The target was the tail fiber assembly protein from Enterobacteriaceae.

Target sequence: MNTYKFSSNIFYPYALEQDYRAAGTWPDDGCDVSDAVYREFTAEPPPGKMRITGVDGMPAWQALPPLTKEQLVNLMEQQRQMLRSKADLEISWRQDAADAGMITEKEMAELALWKTYRVLVMRLDSSTVPKIIWPSLPETINN

Starting minibinder sequence: GKTRFEELFDKASDRVSGNPLAKIYLNLYRPQIEKLYDALKKNKGKSEAAIDHLIDESLIQAAAEARQRARLQ

The predicted pose of the binder on its target:
């Protein structure tokens, strides 16, 4: 018994066919597939593979394509934001201690390192992907 | 409050919650799927169930791809 239509790498359940037609998204093409095919191709892919629509219109496994430059720039910007947020947290309470006249000598040195780090992170040029050299985290200060 | 898309995306994010790198890759795929959701919601008379199911299926695939890319690192 076929309970799904597979079209353009998406499984459309026949139980929702009328809902998809009302939404204008029920596909005109595609292949009816069994529950077993659905379960196989919605489970975890084999290592390094992703589901595609094969030449016969059925699901198949294909090697992951390389990321585009646009995708690499997006990943770099996500990393920048994460590192900026960490630096903001480390700066914020140390700056409060300085403003309150409570900062220790160690905290003052760390504050200066985190401020320098944040500047370097924000100055990185995303156009140089994939060759990005991230500044080292100040966390290596022990004592 | 959360939008409906944010609720669906949170479900997908939970599928990769034990893998910080996979969460980063999932965020890479989010904008295209959100744009699809917004386009589908513009049409009058649309079934919420069909739209939600289509977006959820797309997010399940994106989470799987995110996990595979995280394994390659």
């Amino acid at each position: 018994m076929n309970t799904y239509k597979f079209s353009s790498n998406i499984f459309y359940p026949y139980a929702l066919e009328q809902d998809y037609r009302a939404a204008g998204t029920w596909p005109d093409d595609g292949c009816d597939v069994s529950d077993a095919v659905y379960r196989e191709f919605t489970a975890e892919p084999p290592p390094g593979k992703m589901r595609i629509t094969g030449v016969d219109g059925m699901p198949a496994w294909q090697a992951l394509p390389p990321l585009t430059k646009e995708q690499l720039v997006n990943l770099m910007e996500q990393q920048r934001q994460m590192l900026r947020s960490k630096a903001d947290l480390e700066i914020s309470w140390r700056q409060d201690a300085a403003d309150a006249g409570m900062i220790t000598e160690k905290e003052m040195a760390e504050l200066a390192l985190w401020k320098t780090y944040r500047v370097l992170v924000m100055r990185l040029d995303s156009s140089t992907v994939p060759k990005i050299i991230w500044p080292s985290l100040p966390e290596t200060i022990n004592n | 409050g959360k939008t409906r898309f944010e609720e669906l995306f949170d479900k997908a994010s939970d599928r990769v919650s034990g893998n910080p790198l996979a969460k980063i890759y999932l965020n890479l795929y989010r904008p295209q799927i959100e744009k699809l959701y917004d386009a589908l919601k513009k049409n009058k008379g649309k079934s919420e169930a069909a739209i939600d199911h289509l977006i959820d299926e797309s997010l399940i695939q994106a989470a799987a791809e995110a996990r595979q890319r995280a394994r390659l690192q």

All structures and binding outcomes described here were predicted computationally rather than measured.

The first candidate carried His53Leu in helix 3 of the binder, and the predicted effect was negative. Histidine had packed against target Pro13 and Leu16 and hydrogen-bonded to target Tyr20, whereas leucine only grazed Leu16 and Tyr20. The site probably needed a ring able to both pack and hydrogen-bond. The starting design remained the parent.

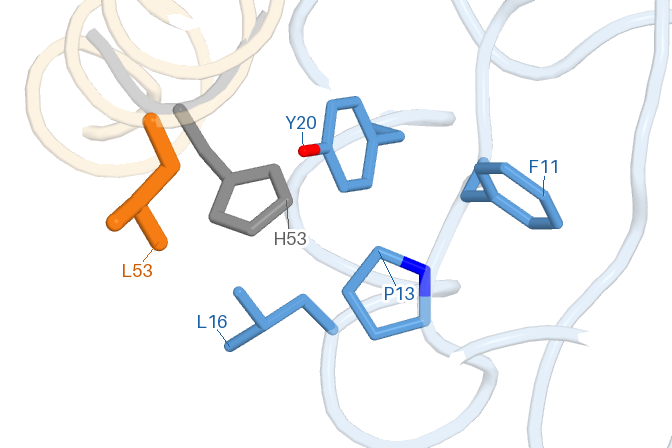
His53Leu near target Pro13, Leu16 and Tyr20, with the old side chain gray, the new one orange and the target's residues blue. In every panel, a dashed line is a polar contact in that particular model; the description keeps to bonds found in a majority of the models.

Ser47Lys, in the binder loop before helix 3, was predicted to be tolerated, with no clear gain. Serine had rested on target Asp19. Lysine instead lay against target Ala22 and Ala23 and hydrogen-bonded to the Ala22 backbone, apparently trading one peripheral contact for another. The swap was not kept.

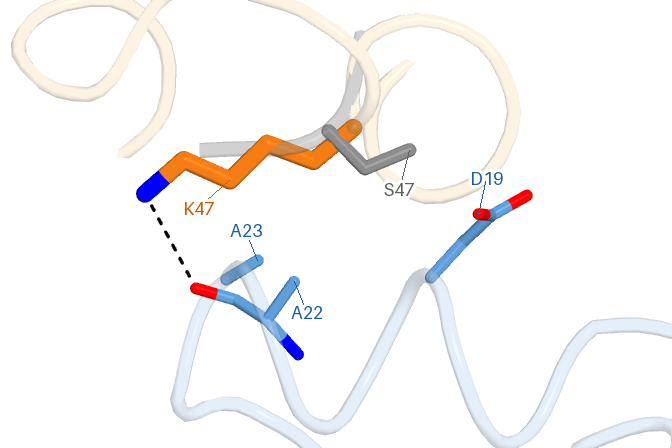
Ser47Lys with target Asp19, Ala22 and Ala23.

With Glu65Ala in helix 3, the modelled interface deteriorated. Glutamate had packed against target Met50 and Leu64, presumably through the nonpolar stem of its side chain, and alanine scarcely reached Leu64. New contacts elsewhere, including binder Ile24 against target Gln79, did not compensate, and the parent stood.

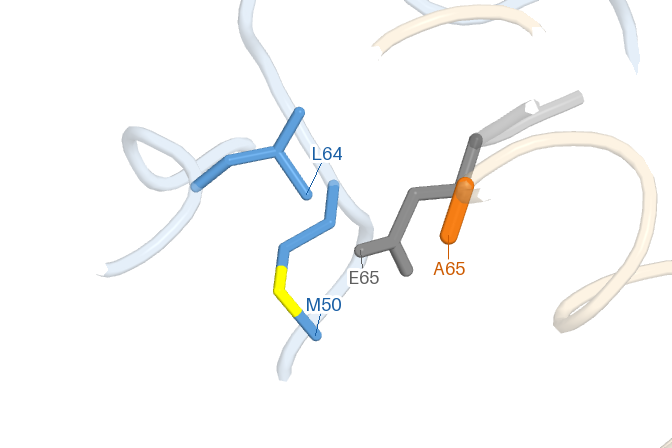
Glu65Ala with target Met50 and Leu64.

Glu57Leu, also in helix 3, made the candidate less likely to bind, by the model. Glutamate had only brushed target Phe11 and Tyr38, yet with leucine the binder could not be placed reliably. Such faint contacts did not explain the loss, although they showed that proximity to aromatic residues was no guarantee that a hydrophobic side chain would help.

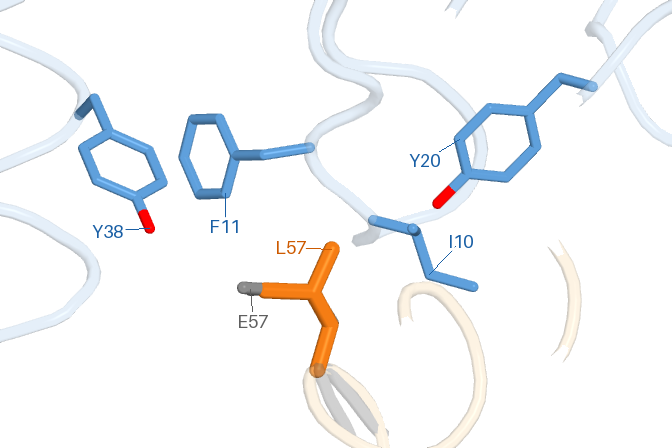
Glu57Leu laid onto the parent's pose, with target Ile10, Phe11, Tyr20 and Tyr38.

Arg69Ala, near the end of helix 3, was computed to be unfavorable. Arginine had lain across target Leu64 and Leu67 and hydrogen-bonded to the backbone of target Pro65. The alanine variant had no dependable binding arrangement, plausibly because a methyl group could neither cover those leucines nor supply the bond.

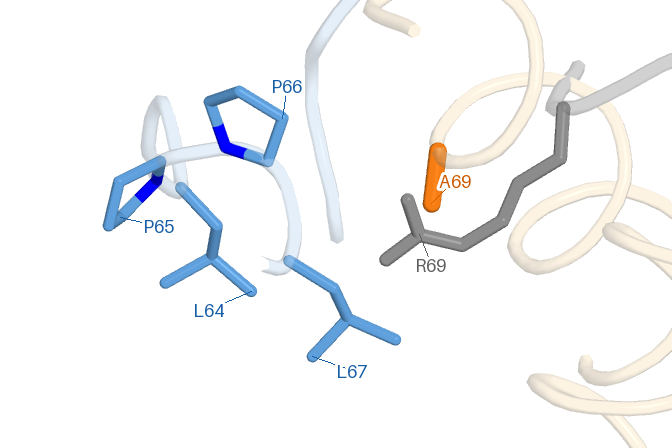
Arg69Ala with target Leu64, Pro65 and Leu67.

The next candidate combined Glu57Lys, Ser58Asp and Leu72Glu in helix 3, and its predicted effect was negative. The original residues had made only marginal contact with target Phe11 and Tyr38, Ile10, and Leu64, respectively. The variant's placement was uncertain. New charges beside nonpolar surfaces may have been costly, but no single swap could be blamed.

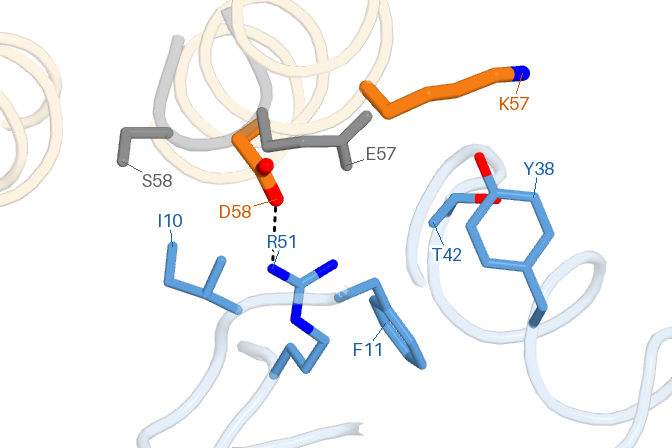
Glu57Lys and Ser58Asp with target Ile10, Phe11, Tyr38 and Arg51.

Ala64Leu in helix 3 improved the modelled interface. Both side chains packed on Pro45 in a target loop, but leucine offered more nonpolar surface to the proline ring, which probably made a closer fit. Binder Leu72 also settled against target Leu64. This candidate became the parent.

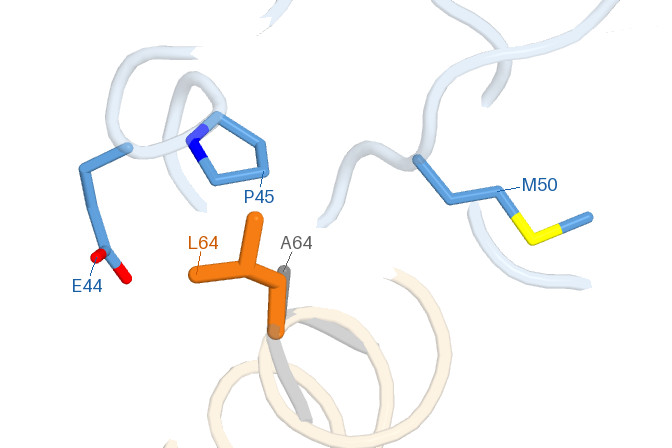
Ala64Leu with target Glu44, Pro45 and Met50.

Together, Leu28Tyr in helix 2, Lys46Thr in the loop and Arg67Tyr in helix 3 were predicted to be severely damaging. Binder residue 28 kept target Leu75 but lost Gln71, residue 46 lost its hydrogen bond to the target Ala23 backbone, and residue 67 lost its salt bridge with target Glu44. Binder Gln68 also stopped bonding to the backbone of target Pro45 and Gly48. The polar losses probably mattered, though their shares could not be separated.

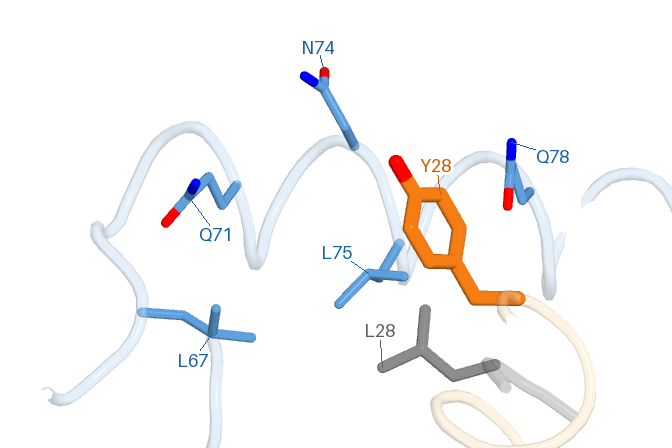
Leu28Tyr with target Gln71, Asn74 and Leu75.

His53Asp had a strongly negative predicted effect. Histidine had packed among target Pro13, Leu16 and Tyr20 while hydrogen-bonding to the tyrosine, and with aspartate no reliable complex emerged. Aspartate could in principle accept a hydrogen bond, but it was short and brought charge to a largely nonpolar patch. As with leucine, it seemed unable to fill both of histidine's roles.

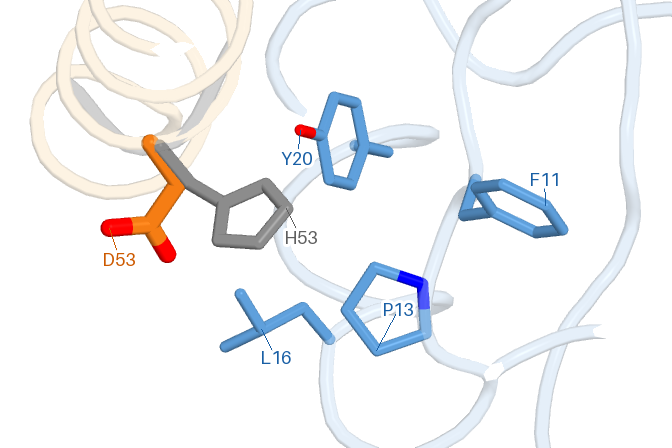
His53Asp laid onto the parent's pose, with target Pro13, Leu16 and Tyr20.

When Ala50Leu was introduced early in helix 3, the modelled interface deteriorated sharply. Alanine had sat against target Asp19 and Tyr20, while leucine retained only Tyr20. Binder Ser47 lost its hold on Asp19, and the backbone of binder Leu54 no longer bonded to Tyr20. The larger side chain probably disturbed a close approach between the two helices.

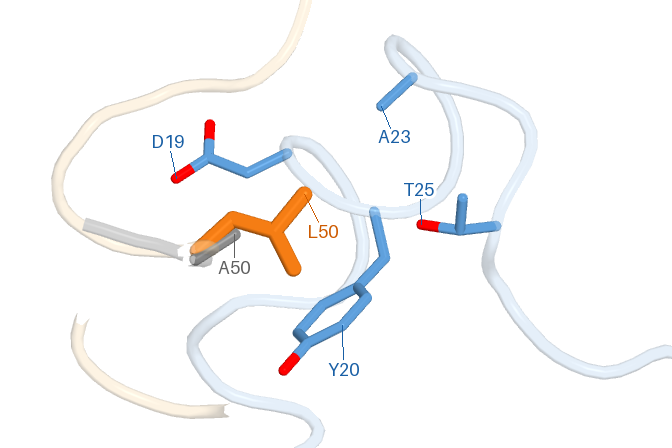
Ala50Leu with target Asp19, Tyr20 and Ala23.

Leu64Pro was computed to be highly unfavorable. The parent's leucine had packed on target Pro45, and the proline variant could not be docked with any certainty. Proline lacks the backbone amide hydrogen needed within a helix, so it probably distorted helix 3 as well as removing the leucine contact.

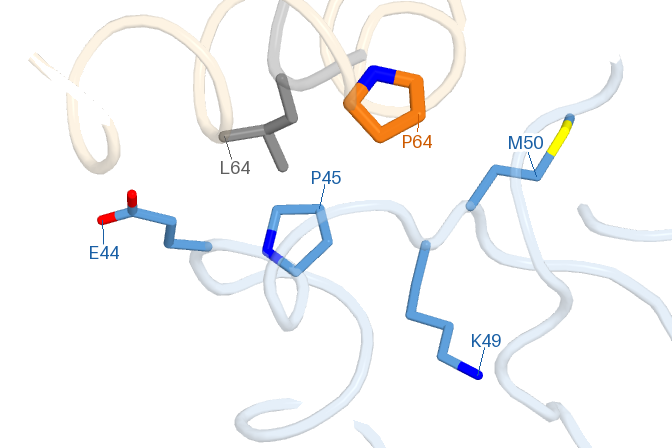
Leu64Pro with target Glu44, Pro45 and Met50.

A candidate with Leu28Val, Glu57Leu and Gln68Met was far less likely to bind, by the model, and its position on the target was unresolved. In the parent, binder Leu28 had packed on target Gln71 and Leu75, and Glu57 had no stable partner. Gln68, in helix 3, had hydrogen-bonded to the backbone of target Pro45 and Gly48, a role poorly suited to methionine. However, Glu57Leu had already been unfavorable alone, so the cost of the other swaps was unclear.

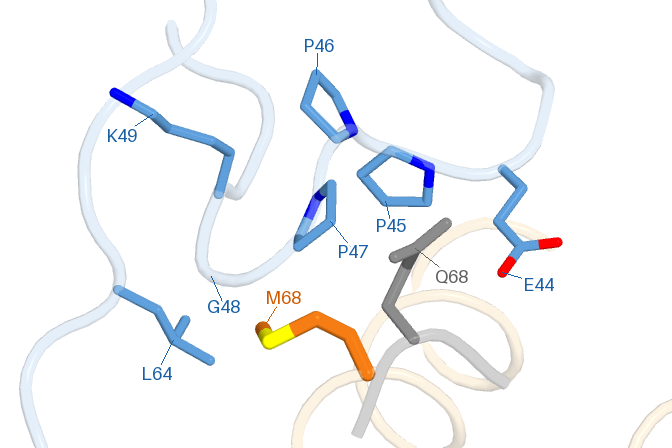
Gln68Met with target Glu44, Pro45, Pro47 and Gly48.

Ile24Met in helix 2 was predicted to be advantageous. Isoleucine had only skimmed a target helix, whereas methionine packed against its Leu75, Gln78, Gln79 and Met82 and made a backbone hydrogen bond to Gln78. The longer, flexible side chain probably reached a surface that branched isoleucine could not. Although binder Lys46 lost its bond to target Ala23, this candidate became the parent.

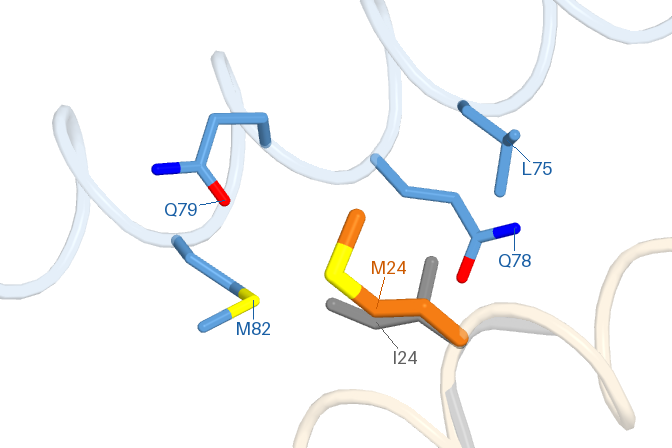
Ile24Met with target Leu75, Gln78, Gln79 and Met82.

For Leu28Phe, the predicted effect was negative. Leucine had fitted against target Gln71, Asn74 and Leu75, but phenylalanine kept only Leu75, as tyrosine had earlier. Binder Met24 and Asn27 also lost their hydrogen bonds to target Gln78. A rigid ring appeared to fit this helix surface poorly and to unsettle its neighbors.

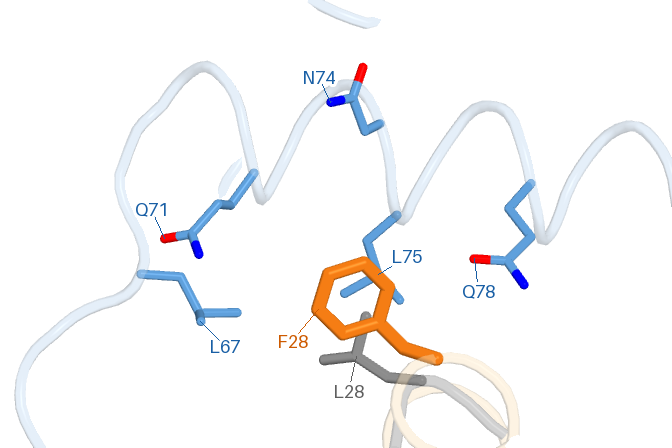
Leu28Phe with target Gln71, Asn74, Leu75 and Gln78.

The combination of Tyr25Phe in helix 2, Ser47Ala and Ala50Leu was predicted to be very damaging. Binder residue 25 added target Leu67 to its contact with Leu75, and residue 50 added target Leu16. However, residue 47 lost its hydrogen bond and packing with target Asp19, and both His53 and the Leu54 backbone of the binder stopped bonding to target Tyr20. Extra packing apparently did not replace these bonds, and the result resembled that of Ala50Leu alone.

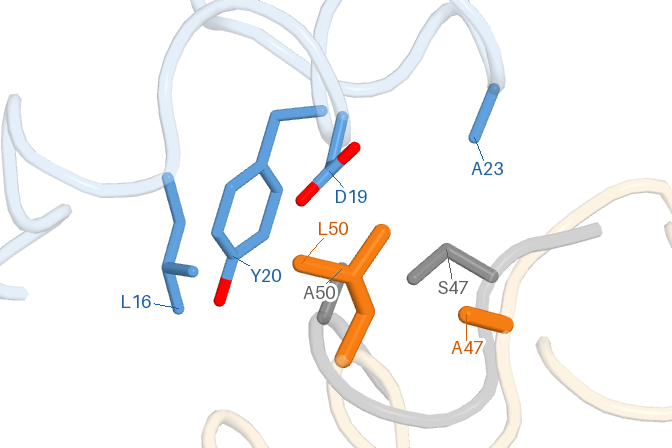
Ala50Leu and Ser47Ala with target Leu16, Asp19 and Tyr20.

With Arg67Ile, Arg69Gly and Leu72Glu, the modelled interface deteriorated greatly, leaving no credible placement. The swaps removed the side chains behind the salt bridge to target Glu44, the hydrogen bond to target Pro65 and the packing on target Leu64 and Leu67. Glycine may also have weakened helix 3. The individual effects were not resolved, although shortening residue 69 had already been unfavorable alone.

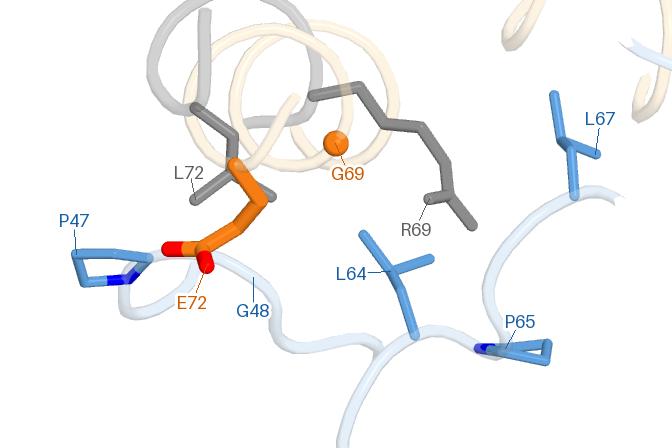
Arg69Gly and Leu72Glu with target Leu64, Pro65 and Leu67.

His53Leu, Glu65Lys and Arg69Glu together were computed to be strongly unfavorable, and the model found no convincing complex. Histidine's bond to target Tyr20 was given up, and charges were reversed beside target Met50, Leu64 and Leu67. Glutamate at binder position 69 could not be expected to donate arginine's hydrogen bond to the target Pro65 backbone. His53Leu alone had been detrimental, so neither reversal could be judged separately.

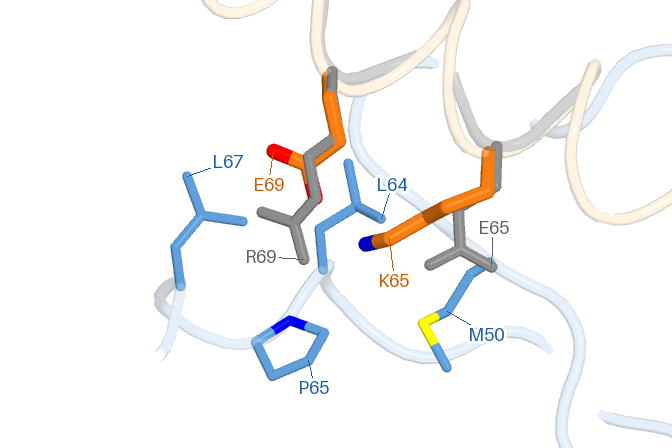
Glu65Lys and Arg69Glu laid onto the parent's pose, with target Met50, Leu64, Pro65 and Leu67.

Ala49Lys, Glu57Gln and Arg69Tyr, all in helix 3, made the candidate more likely to bind, by the model. Lysine, like alanine, stayed at the fringe near target Asp19. Glutamine packed on target Phe11 and hydrogen-bonded to its backbone, where glutamate had made no lasting contact. Tyrosine preserved arginine's packing on target Leu64 and Leu67 and its bond to the Pro65 backbone. The new glutamine contact was a plausible source of the gain, but no swap was tested alone. All three were carried into the new parent.

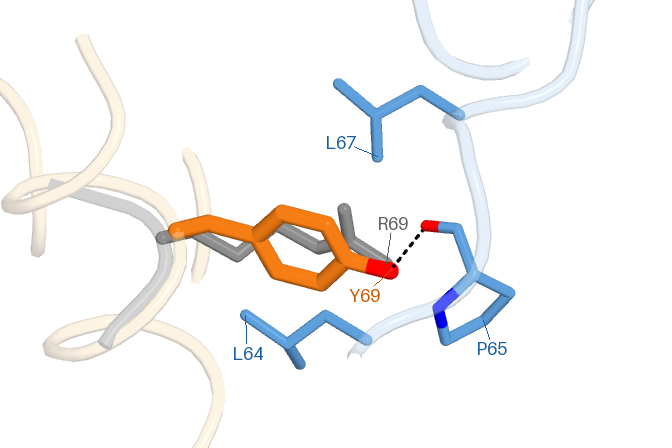
Arg69Tyr with target Leu64, Pro65 and Leu67.

Ala50Leu, Glu65Ile and Arg71Lys in helix 3 had a negative predicted effect. Binder residue 50 still packed on target Asp19 and Tyr20, residue 65 still packed on target Met50, and residue 71 kept its salt bridge with target Glu44. These contacts did not explain the decline, although every earlier candidate containing Ala50Leu had also fared poorly. The parent was retained.

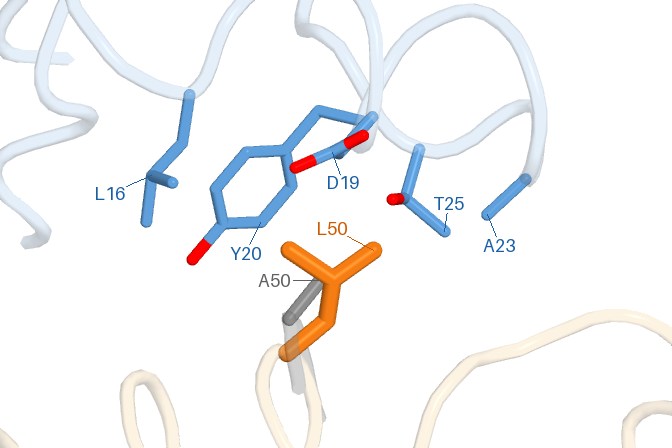
Ala50Leu with target Leu16, Asp19, Tyr20 and Ala23.

The best design overall carried Ile24Met, Ala49Lys, Glu57Gln, Ala64Leu and Arg69Tyr. It was predicted to be far more likely to bind than the starting design, and its interface was modelled with confidence.

Final sequence: GKTRFEELFDKASDRVSGNPLAKMYLNLYRPQIEKLYDALKKNKGKSEKAIDHLIDQSLIQAALEARQYARLQ

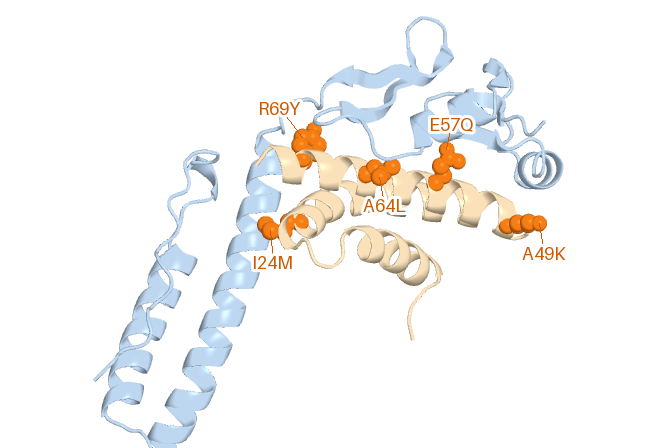
The final complex, with the target pale blue, the binder pale orange and the side chains that differ from the start as orange spheres.

Against the target helix bearing Leu75 and Gln78, the predictions favored flexible, nonaromatic packing from binder Met24 and Leu28, with Tyr25 and Asn27 alongside. Around target Tyr20, they favored a small residue at binder position 50 and histidine at 53 for both packing and hydrogen bonding. Neutral, polar glutamine at 57 suited the backbone of target Phe11, though it was tested only in combination.

Further along binder helix 3, Gln61 hydrogen-bonded to target Arg51, and the predictions favored leucine at 64 on target Pro45 and glutamate at 65 against target Met50. Binder Arg67 and Arg71 paired with target Glu44, while Gln68 bonded to the backbone of the same loop. Position 69 did best with a large hydrogen-bond donor, tyrosine or arginine, that covered target Leu64 and Leu67 and reached Pro65. The predictions disfavored aromatic rings at binder position 28, bulk at 50, leucine or aspartate at 53, leucine at 57, proline at 64, and short side chains at 65 and 69.